The target is a bacterial YdhG-like domain-containing protein. The site in question spans part of a helix, several strands and the loops around them, and it offers both hydrophobic surface and positively charged side chains. The binder is an antibody Fv, with residues numbered sequentially along each chain rather than by an antibody convention. None of these binders has been made or tested; structures and binding effects alike are predictions.

The target sequence is: MAELKTQENDANVKKFIHEFANSEQKITDSLILLDLMEKVTGFEPKMWGPSIIGFGKYHYKSERSKQEGDWPLVGFSPRKTAISLYIYSGGANQDDLLNKLGKFKMGKGCIYVKKLSDIDPEILKKMVLSTMDFLQKKYGKLG

The starting heavy and light chains are: VH: QITLKESGPTLVKPTQTLTLTCTVSGFSLADYAVHWIRQPPGKALEWLGVILKSGRKYYNAAFMSRLTITKDNSKNQVVLTMNNMDPVDTATYYCARADLGEYAASYWGQGTLVTVSS VL: DIQMTQSPSSLSASVGDRVTITCKASQDIAILLAWYQQKPGKAPKLLIYDAFNRETGVPDRFSGSGYGTDFTFTISSLQPEDIATYFCQQVKSFGITFGQGTKLEIK

In silico complex, binder last:
Amino acid sequence: MAELKTQENDANVKKFIHEFANSEQKITDSLILLDLMEKVTGFEPKMWGPSIIGFGKYHYKSERSKQEGDWPLVGFSPRKTAISLYIYSGGANQDDLLNKLGKFKMGKGCIYVKKLSDIDPEILKKMVLSTMDFLQKKYGKLG
Amino acid sequence: QITLKESGPTLVKPTQTLTLTCTVSGFSLADYAVHWIRQPPGKALEWLGVILKSGRKYYNAAFMSRLTITKDNSKNQVVLTMNNMDPVDTATYYCARADLGEYAASYWGQGTLVTVSS
Amino acid sequence: DIQMTQSPSSLSASVGDRVTITCKASQDIAILLAWYQQKPGKAPKLLIYDAFNRETGVPDRFSGSGYGTDFTFTISSLQPEDIATYFCQQVKSFGITFGQGTKLEIK
Repeated sequence: MAELKTQENDANVKKFIHEFANSEQKITDSLILLDLMEKVTGFEPKMWGPSIIGFGKYHYKSERSKQEGDWPLVGFSPRKTAISLYIYSGGANQDDLLNKLGKFKMGKGCIYVKKLSDIDPEILKKMVLSTMDFLQKKYGKLG
Repeated sequence: QITLKESGPTLVKPTQTLTLTCTVSGFSLADYAVHWIRQPPGKALEWLGVILKSGRKYYNAAFMSRLTITKDNSKNQVVLTMNNMDPVDTATYYCARADLGEYAASYWGQGTLVTVSS
Repeated sequence: DIQMTQSPSSLSASVGDRVTITCKASQDIAILLAWYQQKPGKAPKLLIYDAFNRETGVPDRFSGSGYGTDFTFTISSLQPEDIATYFCQQVKSFGITFGQGTKLEIK
């Protein structure tokens, strides 16, 4: 039962990658990201809406706005112009990692890479872990 | 050239079923998703649903009980069926295509106004 | 569904002016927002996707920015042909939704 359930989750996400990504390079990179983030986080990949692949979840509650809701701990989306990586929390520790990450563009809540080979996978893993640590400290229990 | 064109009746009576056909050219339905979107006169656009290249479908929950989207790749046609039409369903109906890696639509049909009245 | 609220509902400006339109989402949508232009009697035209990417062929006077819930669309120097209604669209959730629109007029 658990094994079949895990297999179905992976199949749905992989089917999405093949349906949505616009190049073989993005398909390949997405499959690498899928494995990397699952192993590093310990969470199964899940679809968050029509185009975001997410791992784990937390419940945020903004002190400055009245927004409240669930969001994945980390994730990615193989977008038309770039792969969006949701691995940035804005914590002070992440600036050093960003300096070592490689070739990317910085967005307001995510990082954009043209291809995964433009960035260092060991630094990517450290950014994933750093984001999880930050979210655990800020929001408590993670799921 | 990529084109989409909506065709079907422009006048429908309340309780009738609307069937609209989107005929596409310049791309394959095996490679791209097609959306149906409508716009009541003077009002915001309303997304009705999408059919993916695989044939998988997603519908707006508000219309789900009376909405069906199907396609025939060999005919280059996507068909919208909407049951139990009501005067509030009067709108311009569009089919539209997004590029891969995106759900925002780059290509739109010209639209067809469907009026629902007795 | 995620509600999209645009401001202002209408706007009048002169040729050459910088025009700014905002769109607010009821939930965090990351960058998953698009901007469309619609002229009377015509289908919408996609201008911006993923909050900041210009669609092919769209002049560089059109730009977008934002993340999460607050998004801005800017025309850096208004041209006469920019008379239209502008809509935002979220694509974060199925139940895809559009803003009510902003009607832009030129003085």

At the start, heavy CDR-H3 lies against target Phe20, Asn22, Pro50, Arg79 and Lys80, while CDR-H2 meets target Glu19. The light chain also touches target Pro50, Arg79 and Lys80, and extends across target Trp71, Tyr86 and Tyr112. Each candidate is built on the current lead, the best design so far, and compared with it.

## Candidate 1: heavy G101W, light Y49W

Heavy Gly101, in CDR-H3, hydrogen-bonds through its backbone to the backbones of target Phe20 and Lys80. Light Tyr49, a framework residue, rests against target Lys80 and Thr81. What is the verdict on making both tryptophan?

Highly detrimental, by prediction. The candidate cannot be placed reliably on the target. Either large ring could crowd a close contact, but with the mutations made together we cannot divide the blame.

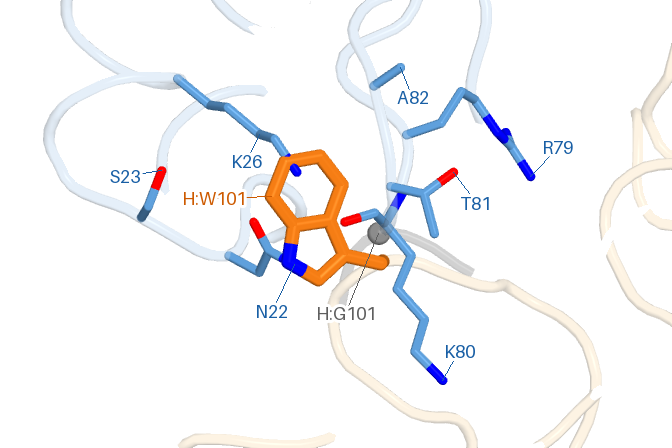
Heavy G101W is laid onto the earlier design's pose near target Asn22, Arg79 and Lys80, with the old residue gray, the new side chain orange and the target blue. Dashes in these pictures mark polar contacts in a single prediction; the text counts only contacts that most of the models share.

## Candidate 2: light F52M, S93W

Light Phe52, in CDR-L2, leans on target Tyr112, and light Ser93, in CDR-L3, only grazes target Pro50. What's the likely effect of F52M together with S93W?

Likely a large loss in binding, again with no dependable bound structure. Methionine gives up an aromatic pairing, and tryptophan may not fit where serine does. Either could be responsible. The starting design remains the current lead.

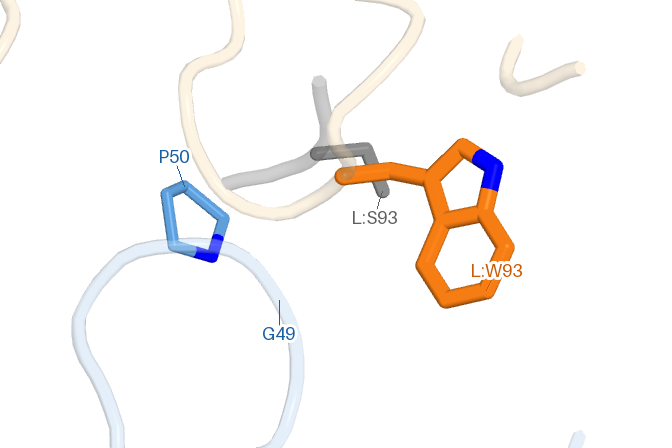
Light S93W is shown with target Gly49 and Pro50.

## Candidate 3: light Y49L

Return to light Tyr49, whose ring lies against target Lys80 and Thr81. Is binding to the target worse or better with Y49L?

Worse, the prediction says. Leucine only brushes target Lys80 and no longer reaches Thr81. Light Ile31 picks up a contact with target Cys110, but that does not compensate. A long, flat ring probably suits the lysine's hydrocarbon stem better than a short, branched side chain does.

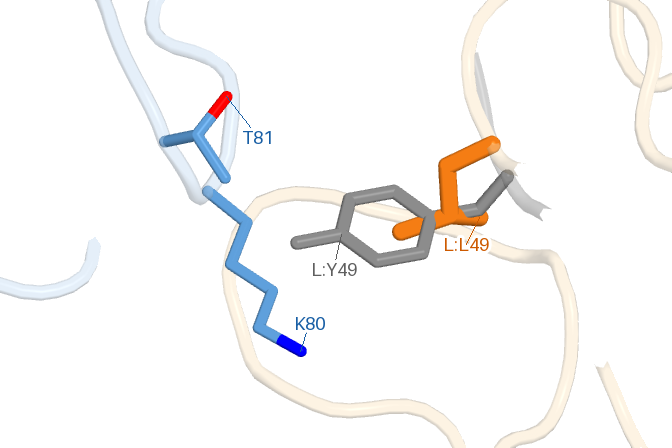
Light Y49L is shown with target Lys80 and Thr81.

## Candidate 4: heavy G101R

Now heavy Gly101, the backbone partner of target Phe20 and Lys80, changes alone. What is the verdict on G101R?

It is predicted to be severely detrimental, and no credible binding arrangement emerges. Backbones must come very close to hydrogen-bond, which may leave little room for a side chain. Arginine would also bring positive charge toward target Arg79 and Lys80.

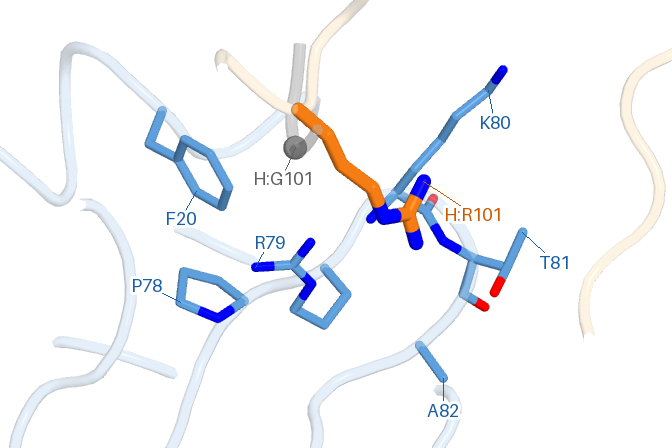
Heavy G101R is laid onto the earlier design's pose near target Phe20, Arg79 and Lys80.

## Candidate 5: light I96F

Light Ile96 sits in CDR-L3 and makes no consistent contact with the target. What's the likely effect of I96F?

Likely a gain in binding. The phenylalanine reaches target Pro50, joining light Phe94 and heavy Tyr103 around it, and heavy Leu52 now settles against target Glu19. Proline packs well against aromatic rings, so the longer side chain plausibly fills space that isoleucine leaves open. This candidate becomes the current lead, and I96F is carried forward.

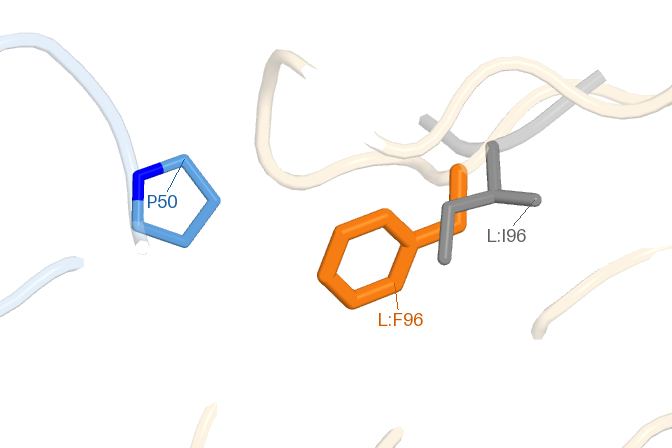
Light I96F is shown with target Pro50.

## Candidate 6: heavy G101L

In the current lead, heavy Gly101 still pairs with the backbones of target Phe20 and Lys80. Leucine offers an uncharged, hydrophobic side chain. Is binding worse or better with G101L?

Far worse, as modelled, with no trustworthy placement on the target. Since a neutral residue also fares badly, charge alone is unlikely to explain the arginine result. Lack of room, or a backbone shape that only glycine adopts easily, would fit both.

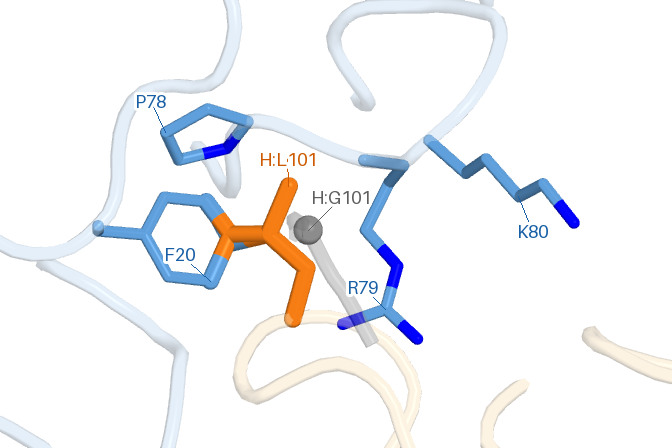
Heavy G101L is shown with target Phe20, Pro78, Arg79 and Lys80.

## Candidate 7: light N53H, G95Y

Light Asn53, in CDR-L2, makes only glancing contact with target Thr81 in the current lead. Light Gly95, in CDR-L3, has no regular partner on the target. What is the verdict on N53H with G95Y?

Detrimental, according to the prediction. Light His53 does hydrogen-bond to target Thr81, but light Tyr95 finds no lasting contact, and heavy Leu52 loses its packing against target Glu19. We cannot tell which mutation costs more. Notice that a new hydrogen bond does not guarantee a better design.

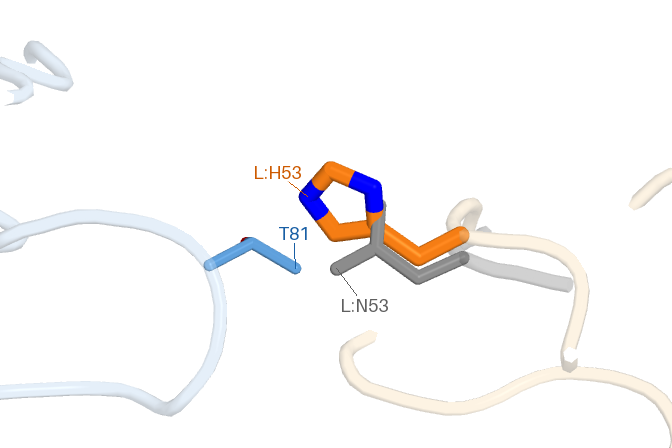
Light N53H is shown with target Thr81.

## Candidate 8: heavy G101T

Consider a smaller, polar replacement for heavy Gly101, where the loop meets the backbones of target Phe20 and Lys80. What's the likely effect of G101T?

Likely a steep loss in binding, and the complex has no well-defined structure. Threonine branches right beside the backbone, so it both occupies space and restricts the loop's shape. Even this modest side chain appears to be too much.

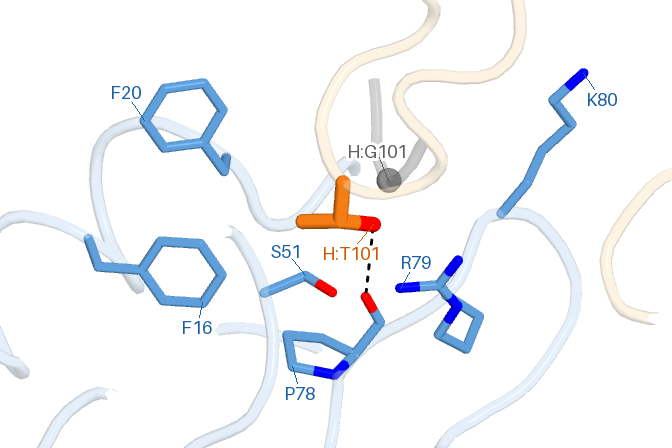
Heavy G101T is shown with target Phe16, Phe20, Pro78 and Lys80.

## Candidate 9: heavy D99L

Heavy Asp99, in CDR-H3, lies against target Lys80 and forms a salt bridge with it. Leucine has a similar shape and no charge. Is binding worse or better with D99L?

It is expected to be worse. The salt bridge disappears, and leucine scarcely meets the lysine. The CDR-H2 contacts shift too: heavy Lys53 hydrogen-bonds to the backbone of target His18, heavy Ser54 and Arg56 gain packing and a salt bridge, respectively, with target Glu19, and heavy Leu52 lets go of it. Those gains apparently cannot replace the charge pairing at target Lys80.

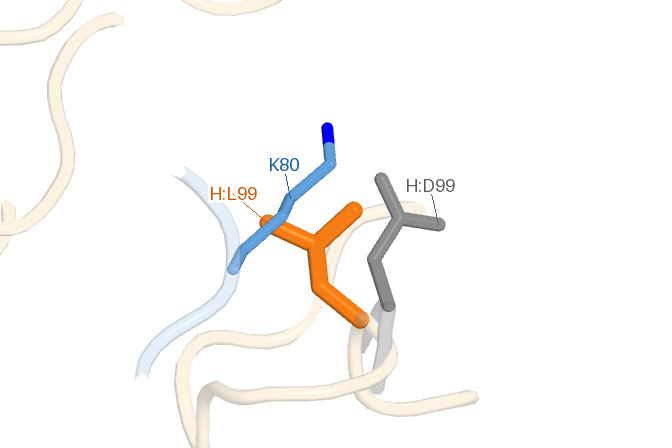
Heavy D99L is shown with target Lys80.

## Candidate 10: heavy A98S, light G95P

Neither heavy Ala98, in CDR-H3, nor light Gly95, in CDR-L3, stays in touch with the target. What is the verdict on A98S with G95P?

Beneficial, by prediction. Neither new residue makes a steady target contact either, so the contacts do not explain the gain. Proline might hold CDR-L3 in a useful shape in a way that glycine and tyrosine cannot, or serine might support CDR-H3, but neither mutation is assessed alone. Both join light I96F in the current lead.

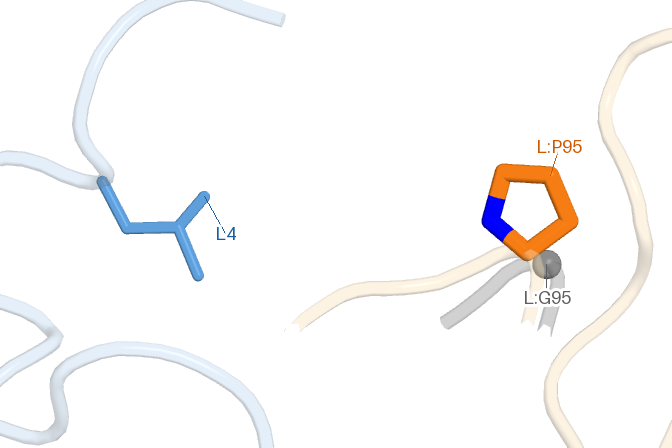
Light G95P is shown with target Leu4.

## Candidate 11: heavy L100Y, G101D

Heavy Leu100 rests on target Asn22, next to the backbone bonds from heavy Gly101 to target Phe20 and Lys80. What's the likely effect of an aromatic ring at the first position and a negative charge at the second?

Likely a large loss in binding, with no convincing bound arrangement. Aspartate might seem a match for target Arg79 and Lys80, yet the result resembles every other replacement of this glycine. The tyrosine may contribute as well.

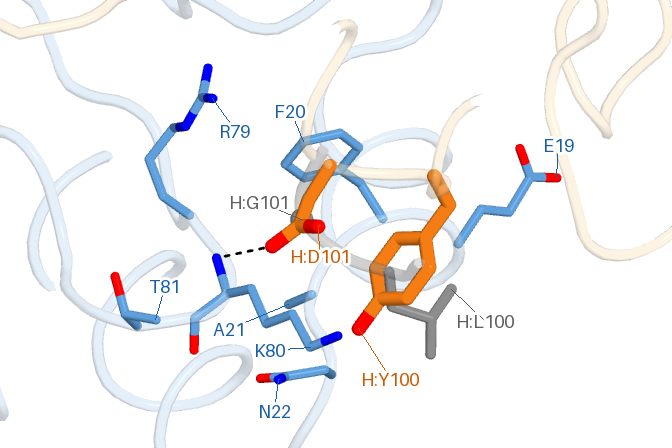
Heavy L100Y and G101D are shown with target Phe20, Asn22, Arg79 and Lys80.

## Candidate 12: heavy L100F

Keep the glycine and change only heavy Leu100, the partner of target Asn22. Is binding worse or better with L100F?

Much worse, as computed. Phenylalanine still lies against target Asn22, so the contacts leave the size of the drop unexplained. A rigid ring may fit this loop less comfortably than leucine, which would also be consistent with the candidate carrying tyrosine here.

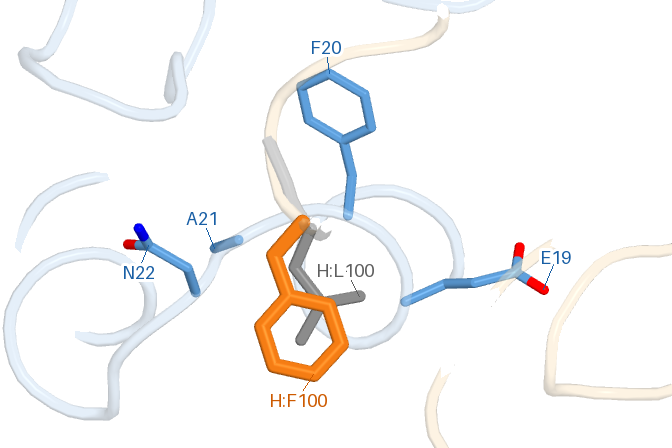
Heavy L100F is shown with target Glu19, Phe20, Ala21 and Asn22.

## Candidate 13: heavy Y103F, light F96H

Heavy Tyr103, in CDR-H3, nestles against target Phe20, Pro50 and Ser51 and hydrogen-bonds to the backbone of that proline. Light Phe96 touches the same proline. What is the verdict on Y103F with F96H?

Strongly detrimental, in the prediction, and the Fv has no reliable position on the target. Both residues keep a ring, but one loses its hydroxyl and the other becomes smaller and more polar. Together they probably disrupt the fit around target Pro50, though their separate shares are unknown.

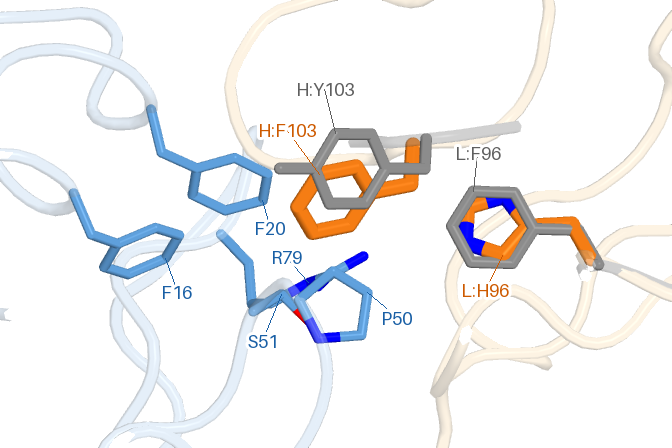
Heavy Y103F and light F96H are laid onto the earlier design's pose near target Phe20, Pro50 and Ser51.

## Candidate 14: light I31Q

Light Ile31, in CDR-L1, makes a hydrophobic contact with target Tyr112. What's the likely effect of I31Q?

Likely a gain in binding. Glutamine hydrogen-bonds to target Ser84 and Tyr86 and lies against the latter. Nearby, light Leu32 and Asp50 gain packing against target Arg79, and light Tyr67 against target Cys110. These strands present hydroxyl groups, which a longer side chain with an amide tip seems well placed to meet. The candidate becomes the current lead.

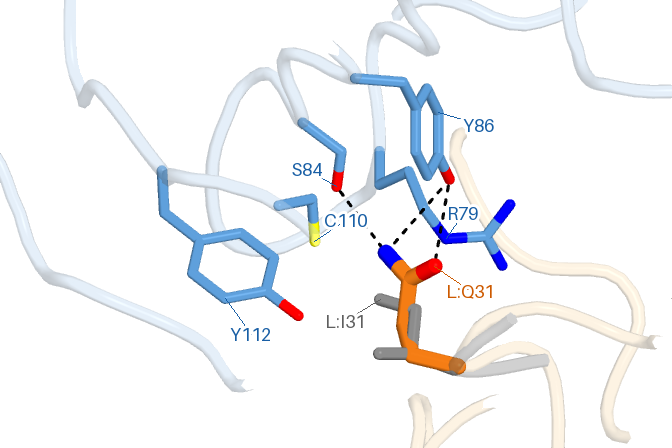
Light I31Q is shown with target Arg79, Ser84, Tyr86, Cys110 and Tyr112.

## Candidate 15: light Q31V

Light Gln31 engages target Ser84 and Tyr86. Valine is compact and hydrophobic. Is binding worse or better with Q31V?

Worse, by prediction. Valine only skims target Tyr112, the hydrogen bonds vanish, and the added packing at target Arg79 and Cys110 goes with them. Taken with isoleucine, this suggests that the position rewards reach and polarity. Glutamine stays.

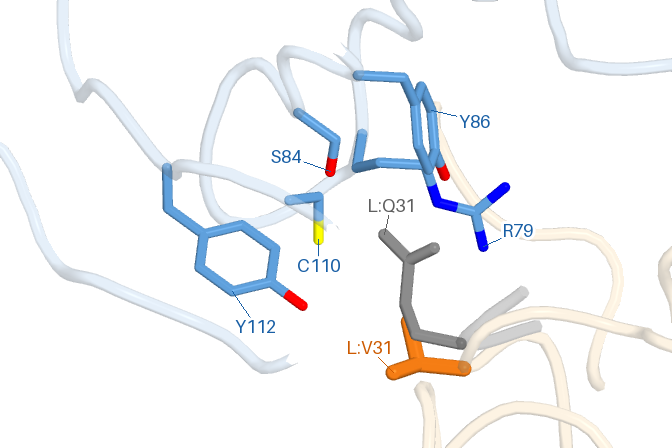
Light Q31V is shown with target Arg79, Ser84, Tyr86, Cys110 and Tyr112.

## What does this target want from a binder?

The best design of the series is candidate 14, carrying heavy A98S and light I31Q, G95P and I96F. It ranks far above the start in predicted binding, and its interface is modelled with confidence.

Its chains are: VH: QITLKESGPTLVKPTQTLTLTCTVSGFSLADYAVHWIRQPPGKALEWLGVILKSGRKYYNAAFMSRLTITKDNSKNQVVLTMNNMDPVDTATYYCARSDLGEYAASYWGQGTLVTVSS VL: DIQMTQSPSSLSASVGDRVTITCKASQDIAQLLAWYQQKPGKAPKLLIYDAFNRETGVPDRFSGSGYGTDFTFTISSLQPEDIATYFCQQVKSFPFTFGQGTKLEIK

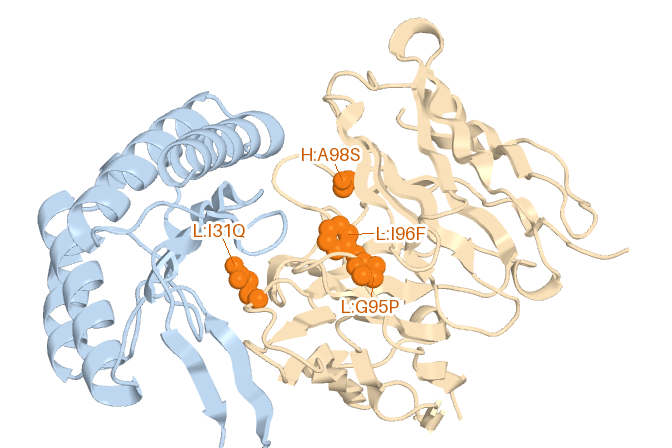
The whole final complex is shown with the target pale blue, the binder pale orange and the side chains that differ from the start as orange spheres.

The predictions favor a closely fitted CDR-H3, with glycine at heavy position 101 pairing with the target backbone and leucine at heavy 100 against target Asn22. They favor acidic partners for the target's basic loop: heavy Asp99 and light Glu55 for target Lys80, and heavy Glu102 and light Asp50 for target Arg79. Of these acids, only heavy Asp99 is probed by mutation.

Around target Pro50, they favor aromatic rings, supplied by heavy Tyr103 and light Phe94 and Phe96. Tyrosine at light 49 suits target Lys80 and Thr81, and glutamine at light 31 suits the hydroxyls of target Ser84 and Tyr86. Light Phe52 and Tyr67 cover the target's Lys105 to Tyr112 region, while CDR-H2 holds target Glu19. Heavy Ser98 and light Pro95 are favored as a pair, presumably through indirect effects.

The predictions argue most strongly against any side chain at heavy 101 or a ring at heavy 100. The paired mutations light F52M with S93W, and heavy Y103F with light F96H, also bring large predicted losses. The predictions further disfavor leucine in place of heavy Asp99 or light Tyr49, and a branched hydrophobic residue at light 31.